# Binder mutations at the interface with a DUF3168 domain-containing protein

The target is a DUF3168 domain-containing protein from Pseudacidovorax.

Target sequence: MSIVATITSTLSGLVPAPGAEPSHRCYADVMPESSKAPAVPAIVFQRVGGGSIVLLEQEMPDLRNARIQITSWATTRLLAEQLADRVEEAMRLSPDLQATPLGEPIDRYDSDTKLRGSTQDFSVWLPR

Starting minibinder: SIYTEEIILLLAFLKEDLAGYPEMEKMFQDLINAIRGMSAKEIKKNARKAMKKAKKFVEKNGIKMKYSMDDYEDTLEEMLDGLN

Predicted structure:
């Protein structure tokens, strides 16, 4: 399974909330454009890097590293923070991602949409 | 409604903050399950009723919440103002 599919499958059930039918508002790279108000709550994630592994025998390593940036979007700071806490928990507990948070979430504000975001980076390890 | 999905998120956080209190958990879960089928009027009525019940329950039982009930209520009212 691709890194995008694995992250989506890990996070998709969090939106809108555990215990509710999922809305599938978990997206790679960008939120879909809409002529209406933004469709939140939503999770957007993006690969923003990753470490390279060099083996002494010039073989490809069994695992590759990726740095994944995840932003939880909502109309209020409270909801963005709550969703981001769920994202961290799901990433940490996923057996498929071997994910480690790379710091606390940072606050985001999008002045065009007036949305509040909570952005957190993760180091993940996946089979090649 | 624009805000129905965010109201669901708020109700779920209230349910989790009240984990260990089955009457409150059931009340919020029932609302989560039903809200997408409600009109804006029904959402406003039922969400406010649930919030009022939860505030009284929290005060009566001295429950320590992650967020104050006033913070939860203020957030809810902002979303309800967006429903039409």
């Amino acid at each position: 399974m691709s890194i995008v599919a694995t992250i989506t499958s890990t996070l998709s059930g969090l939106v809108p909330a555990p215990g509710a039918e999922p809305s599938h508002r978990c997206y790679a790279d960008v939120m879909p454009e809409s002529s209406k108000a933004p469709a939140v709550p939503a999770i957007v994630f993006q690969r923003v890097g990753g470490g390279s592994i060099v083996l002494l025998e010039q073989e490809m390593p069994d695992l590759r590293n990726a740095r994944i940036q995840i932003t939880s979007w909502a109309t209020t700071r409270l909801l963005a923070e709550q969703l981001a806490d769920r994202v961290e928990e799901a990433m940490r507990l996923s057996p498929d991602l071997q994910a480690t948070p790379l710091g606390e979430p940072i606050d985001r504000y999008d002045s065009d949409t007036k949305l509040r975001g909570s952005t957190q980076d993760f180091s993940v390890w996946l089979p090649r | 409604s624009i805000y129905t999905e965010e109201i669901i998120l708020l109700l779920a956080f209230l349910k989790e903050d009240l984990a260990g209190y089955p009457e409150m958990e059931k009340m919020f879960q029932d609302l989560i399950n039903a809200i997408r089928g409600m009109s804006a009027k029904e959402i406003k009525k039922n969400a406010r009723k649930a919030m009022k019940k939860a505030k009284k329950f929290v005060e009566k039982n001295g429950i320590k919440m992650k967020y104050s009930m006033d913070d939860y209520e203020d957030t809810l009212e902002e979303m309800l103002d967006g429903l039409n």

All structures and effects described here are computed predictions, and none has been measured in an experiment.

## Helix 1 and its neighbours

The first mutant is E6D+L9E+R36H. In helix 1, binder E6 lies against target V40, P41, A74, T75 and L79 and hydrogen-bonds to T75, including its backbone. Binder L9 touches target P41 and L79, while R36 in helix 2 hydrogen-bonds to the backbone of target E21. Predicted affinity decreases sharply, and no reliable binding mode emerges. Shortening a hydrogen-bonding side chain and placing a charge on a nonpolar patch are both plausible causes, but cannot be separated here.

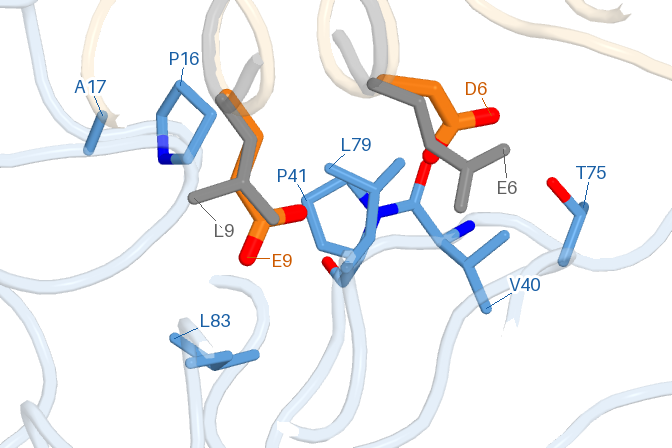
E6D and L9E laid onto the starting pose near target P41, T75 and L79, with old side chains gray, new ones orange and target residues blue. Only one of the repeated predictions is pictured each time, with dashes for its possible hydrogen bonds; the description keeps to bonds found in a majority of the models.

E6V alone replaces the glutamate that bonds to target T75. It is predicted to destabilize the complex greatly, and the binder's position becomes uncertain. Valine has no polar group to maintain those bonds.

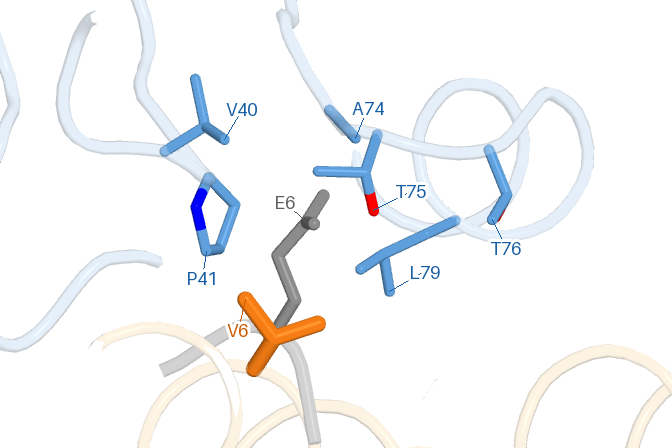
E6V beside target V40, P41, T75 and L79.

L9E+Y67H+D71F changes the leucine facing target P41 and L79, a loop tyrosine that touches target L78 and hydrogen-bonds to Q82, and a helix 4 aspartate with no lasting contact. Predicted binding is much reduced, with no dependable pose. L9E recurs from the first mutant and may carry the cost of burying a carboxylate, though it is again not isolated.

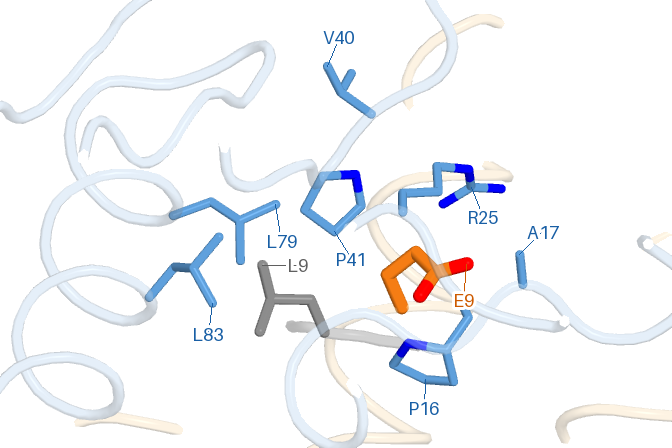
L9E near target P41, L79 and L83.

E16W substitutes the binder glutamate that forms a salt bridge with target R86. The mutation is expected to hurt, and the complex cannot be modelled with confidence. Loss of the charge pair is a likely reason.

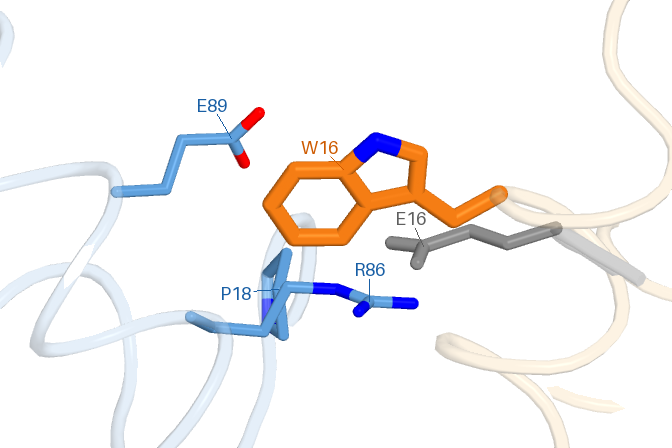
E16W with target P18, R86 and E89.

E6T puts a small polar residue in place of the glutamate anchored at target T75. Predicted affinity falls steeply, leaving no well-defined pose. Threonine can hydrogen-bond, but probably lacks the reach or the carboxylate that this site needs.

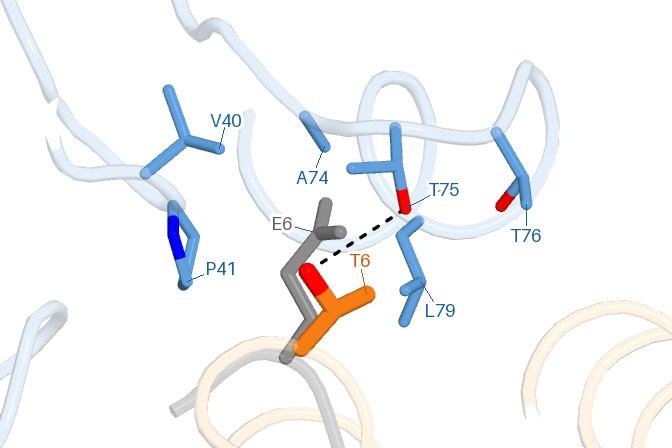
E6T among target V40, A74, T75 and L79.

L9W enlarges the binder side chain resting against target P41 and L79. It is predicted to weaken binding, and the docking is unresolved. Nonpolar character alone seems insufficient, as the indole may be too large for the space.

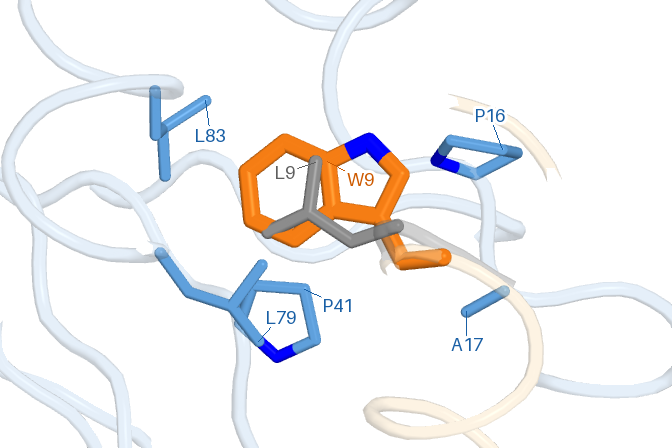
L9W near target P16, P41 and L79.

## Helix 4

M79L changes the binder methionine that touches target L79, which happens to share its number. Predicted affinity increases, and this mutant becomes the working design. The new leucine meets the same target residue, so the contacts do not explain the gain. A less flexible side chain that suits a helix may contribute.

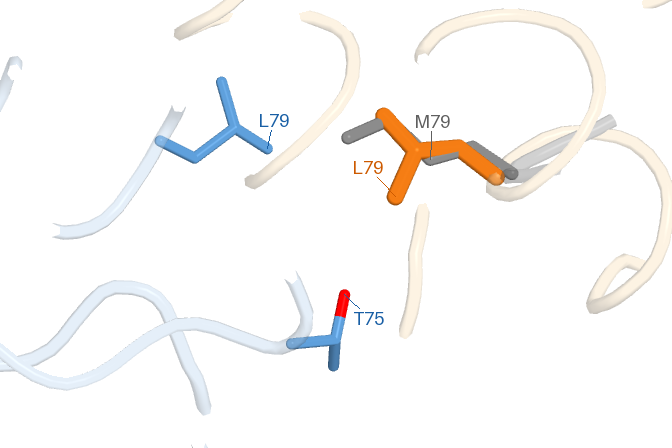
Binder M79L opposite target T75 and L79.

## The length of helix 1 and flanking sites

In E5K+F13L+R36K, the original binder residues touch target P16, Q82 and E21, respectively. Predicted binding is reduced. K5 sits close to the like charge of target R25, L13 still meets Q82, and K36 only grazes P18 and E21, without the former backbone hydrogen bond. Binder Q29 and I32 also lose contact with target G19 and A20. Repulsion at position 5 is one possible cause among several.

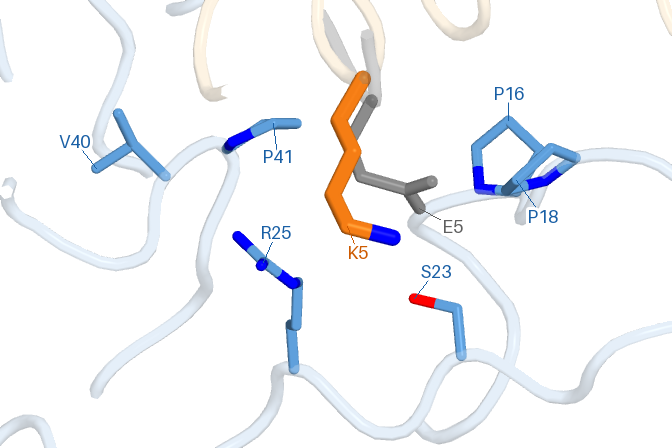
E5K near target P16, R25 and V40.

E6K+L9Y+F13T alters the binder's contacts with target T75, with P41 and L79, and with Q82, respectively. The combination is predicted to destabilize the complex severely and yields no credible pose. Reversing the charge at position 6 and adding bulk at position 9 both fit the earlier losses, although their shares are unknown.

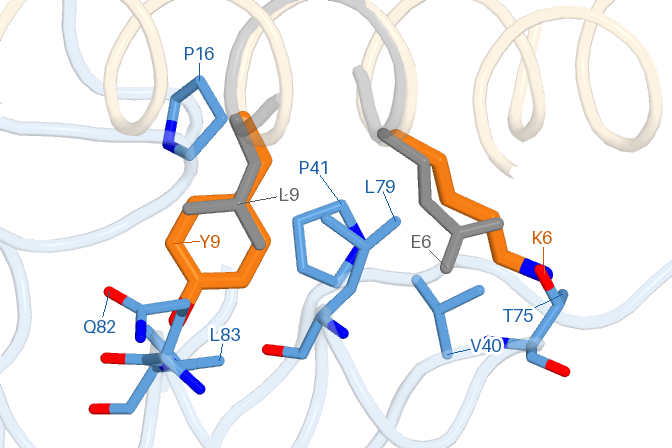
E6K and L9Y laid onto the working design's pose near target P41, T75 and L79.

E16L+N33V+K66D replaces binder E16, paired with target R86, N33, which brushes target G19, and loop residue K66, paired with target D85. Predicted affinity decreases. L16 makes only marginal contact with R86, and V33 and D66 find no steady partner. Binder F13 gains contact with target L79 and L83, but this apparently cannot offset the lost salt bridges.

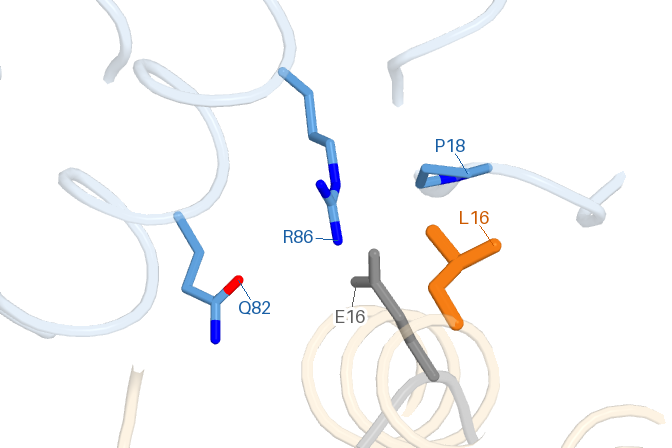
E16L with target P18, Q82 and R86.

Y3F removes the hydroxyl from a binder ring lying against target T75. Predicted binding is essentially unchanged, and the working design keeps its tyrosine. The phenylalanine only skims T75, suggesting that neither the hydroxyl nor close contact here matters much.

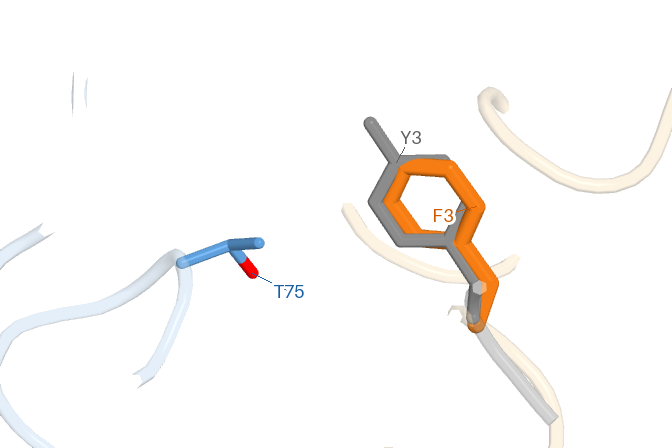
Y3F beside target T75.

E6L offers a larger nonpolar residue where the glutamate lies among target V40, P41 and L79 and bonds to T75. It is expected to hurt badly, and the binder has no settled placement. Together with valine and threonine, this result suggests that nonpolar contact or a short hydroxyl cannot replace the glutamate's hydrogen bonds.

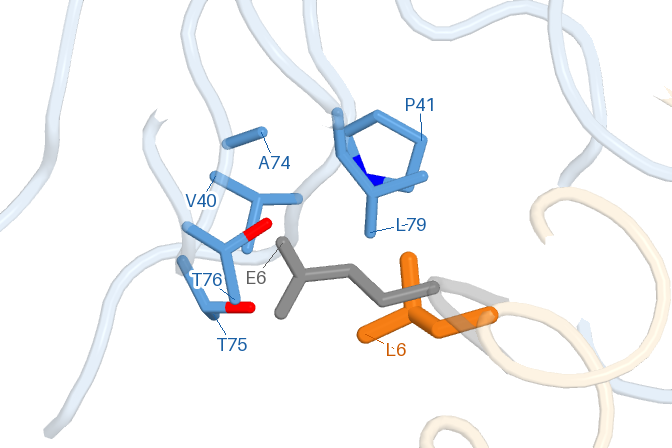
E6L among target V40, P41, T75 and L79.

E16I changes the binder's partner for target R86, with no accompanying mutation. Predicted binding is reduced. I16 hardly reaches R86, and smaller contacts shift elsewhere, with binder I8 leaving target P16 and F13 gaining target L79. Tryptophan, leucine and isoleucine all lack a negative charge, which points to the salt bridge as the useful feature.

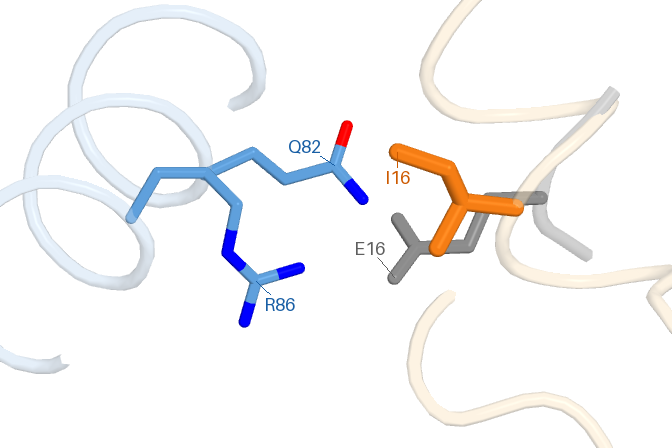
E16I near target Q82 and R86.

E5D shortens the acidic binder residue that touches target P16. The mutation is predicted to stabilize the complex and joins M79L in the working design. D5 keeps the P16 contact and forms a salt bridge with target R25, while binder F13 gains target L79, L83 and R86. Binder Q29 and R36 lose their hydrogen bonds to the target backbone. The shorter side chain probably positions its charge better for R25, consistent with the like-charge clash modelled for lysine.

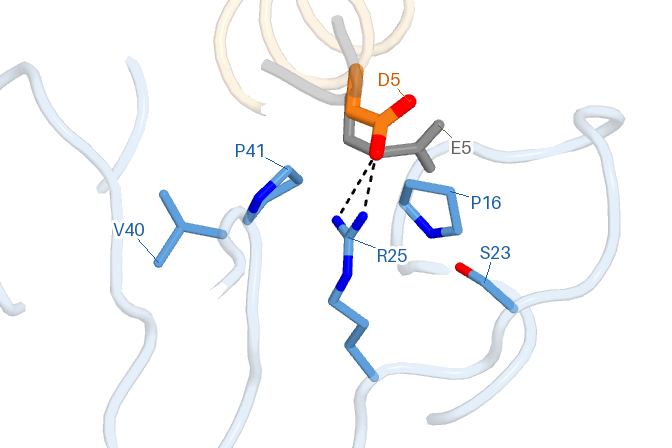
E5D with target P16, R25 and P41.

## The nonpolar patch, the loop and the periphery

L9F+A12V+Y67L is made on this updated design. Binder L9 touches target P16, A17, P41 and L79, A12 lies at the fringe of A17 and P18, and Y67 contacts L78 and Q82 and hydrogen-bonds to D85. Predicted affinity decreases. F9 gains target L14 and V15 but leaves A17 and L79, V12 has no stable contact, and L67 retains only L78. The salt bridge between binder D17 and target R86 also disappears. Either a poorly fitting ring at position 9 or the loss of the tyrosine could be responsible.

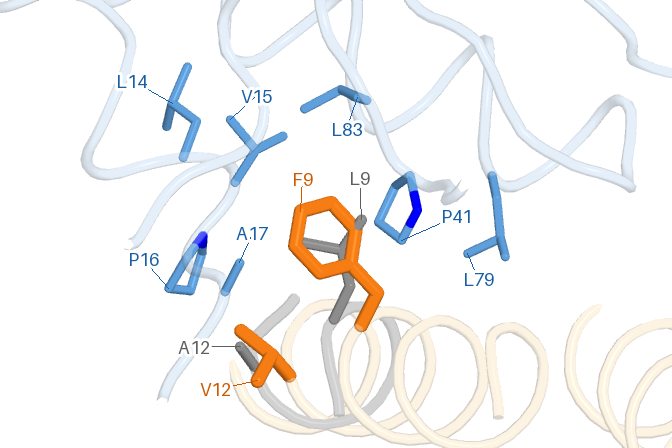
L9F and A12V near target L14, V15, P16, P41 and L79.

Y72I replaces a helix 4 tyrosine that touches and hydrogen-bonds to target Q82. The change is expected to help and is carried forward. I72 makes only faint contact with target L78 and Q82, while binder R36 gains target P18. These contacts offer no clear explanation, though the smaller residue may let the surrounding interface settle more comfortably.

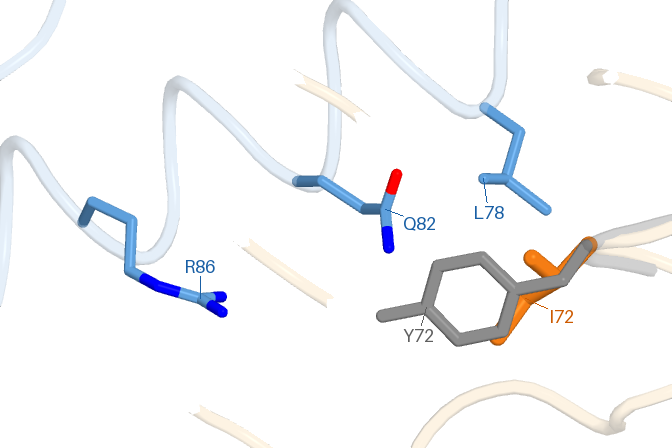
Y72I near target L78, Q82 and R86.

I2K+A34S+K60E changes binder I2, which touches target V40, and positions in helices 2 and 3 that have no persistent target contact. Predicted binding is improved, and all three mutations are kept. K2 still lies against V40, presumably through its aliphatic stem, and S34 and E60 make no steady contact. Binder Y3 loses target T75, and E6 loses P41. The contacts do not account for the improvement, and no single mutation can be credited.

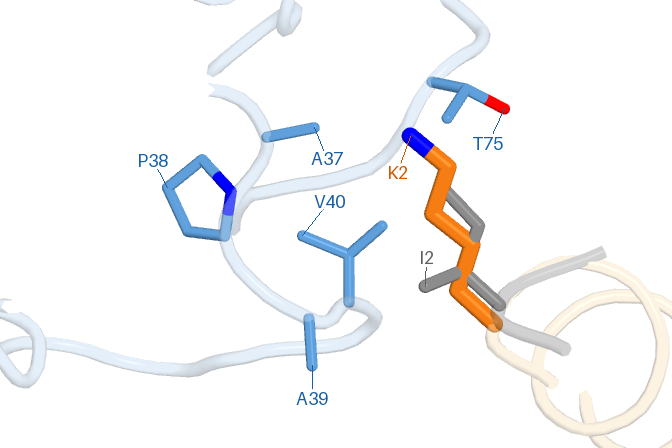
I2K beside target A37, P38 and V40.

## What the target favors

The best design overall carries I2K+E5D+A34S+K60E+Y72I+M79L. Its interface is modelled with confidence, and its predicted binding is far better than that of the starting minibinder.

Final sequence: SKYTDEIILLLAFLKEDLAGYPEMEKMFQDLINSIRGMSAKEIKKNARKAMKKAKKFVEENGIKMKYSMDDIEDTLEELLDGLN

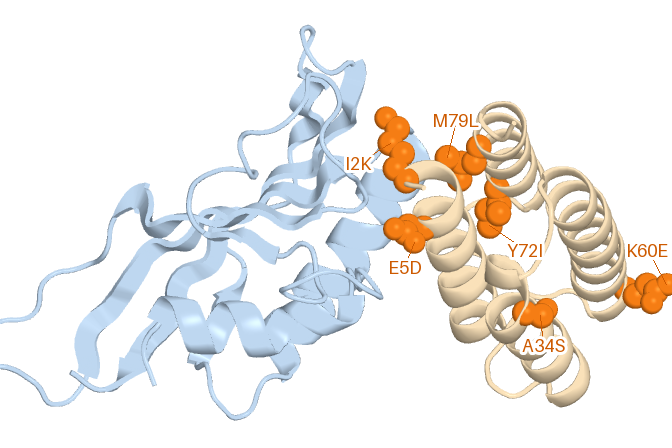
The final complex, with the target pale blue, the binder pale orange and side chains that differ from the start shown as orange spheres.

The predictions favor an interface carried by helix 1, with a nonpolar centre flanked by acidic residues. The clearest requirement is glutamate at binder position 6, hydrogen-bonded to target T75. Aspartate at position 5 suits target R25, and glutamate at position 16, supported by D17, pairs with target R86. Between them, binder L9, L10 and F13 cover target L79 and its neighbours, with leucine preferred at position 9.

Outside helix 1, the favored design keeps binder K66 paired with target D85 and Y67 against target L78 and Q82, although neither was mutated alone. In helix 4, the predictions prefer isoleucine to tyrosine at position 72 and leucine to methionine at position 79. Position 3 tolerates phenylalanine.

The predictions argue most firmly against replacing binder E6, making position 16 nonpolar or putting tryptophan at position 9. Evidence from combined mutants also counts, less certainly, against a charge or other aromatic rings at position 9 and a positive charge facing target R25.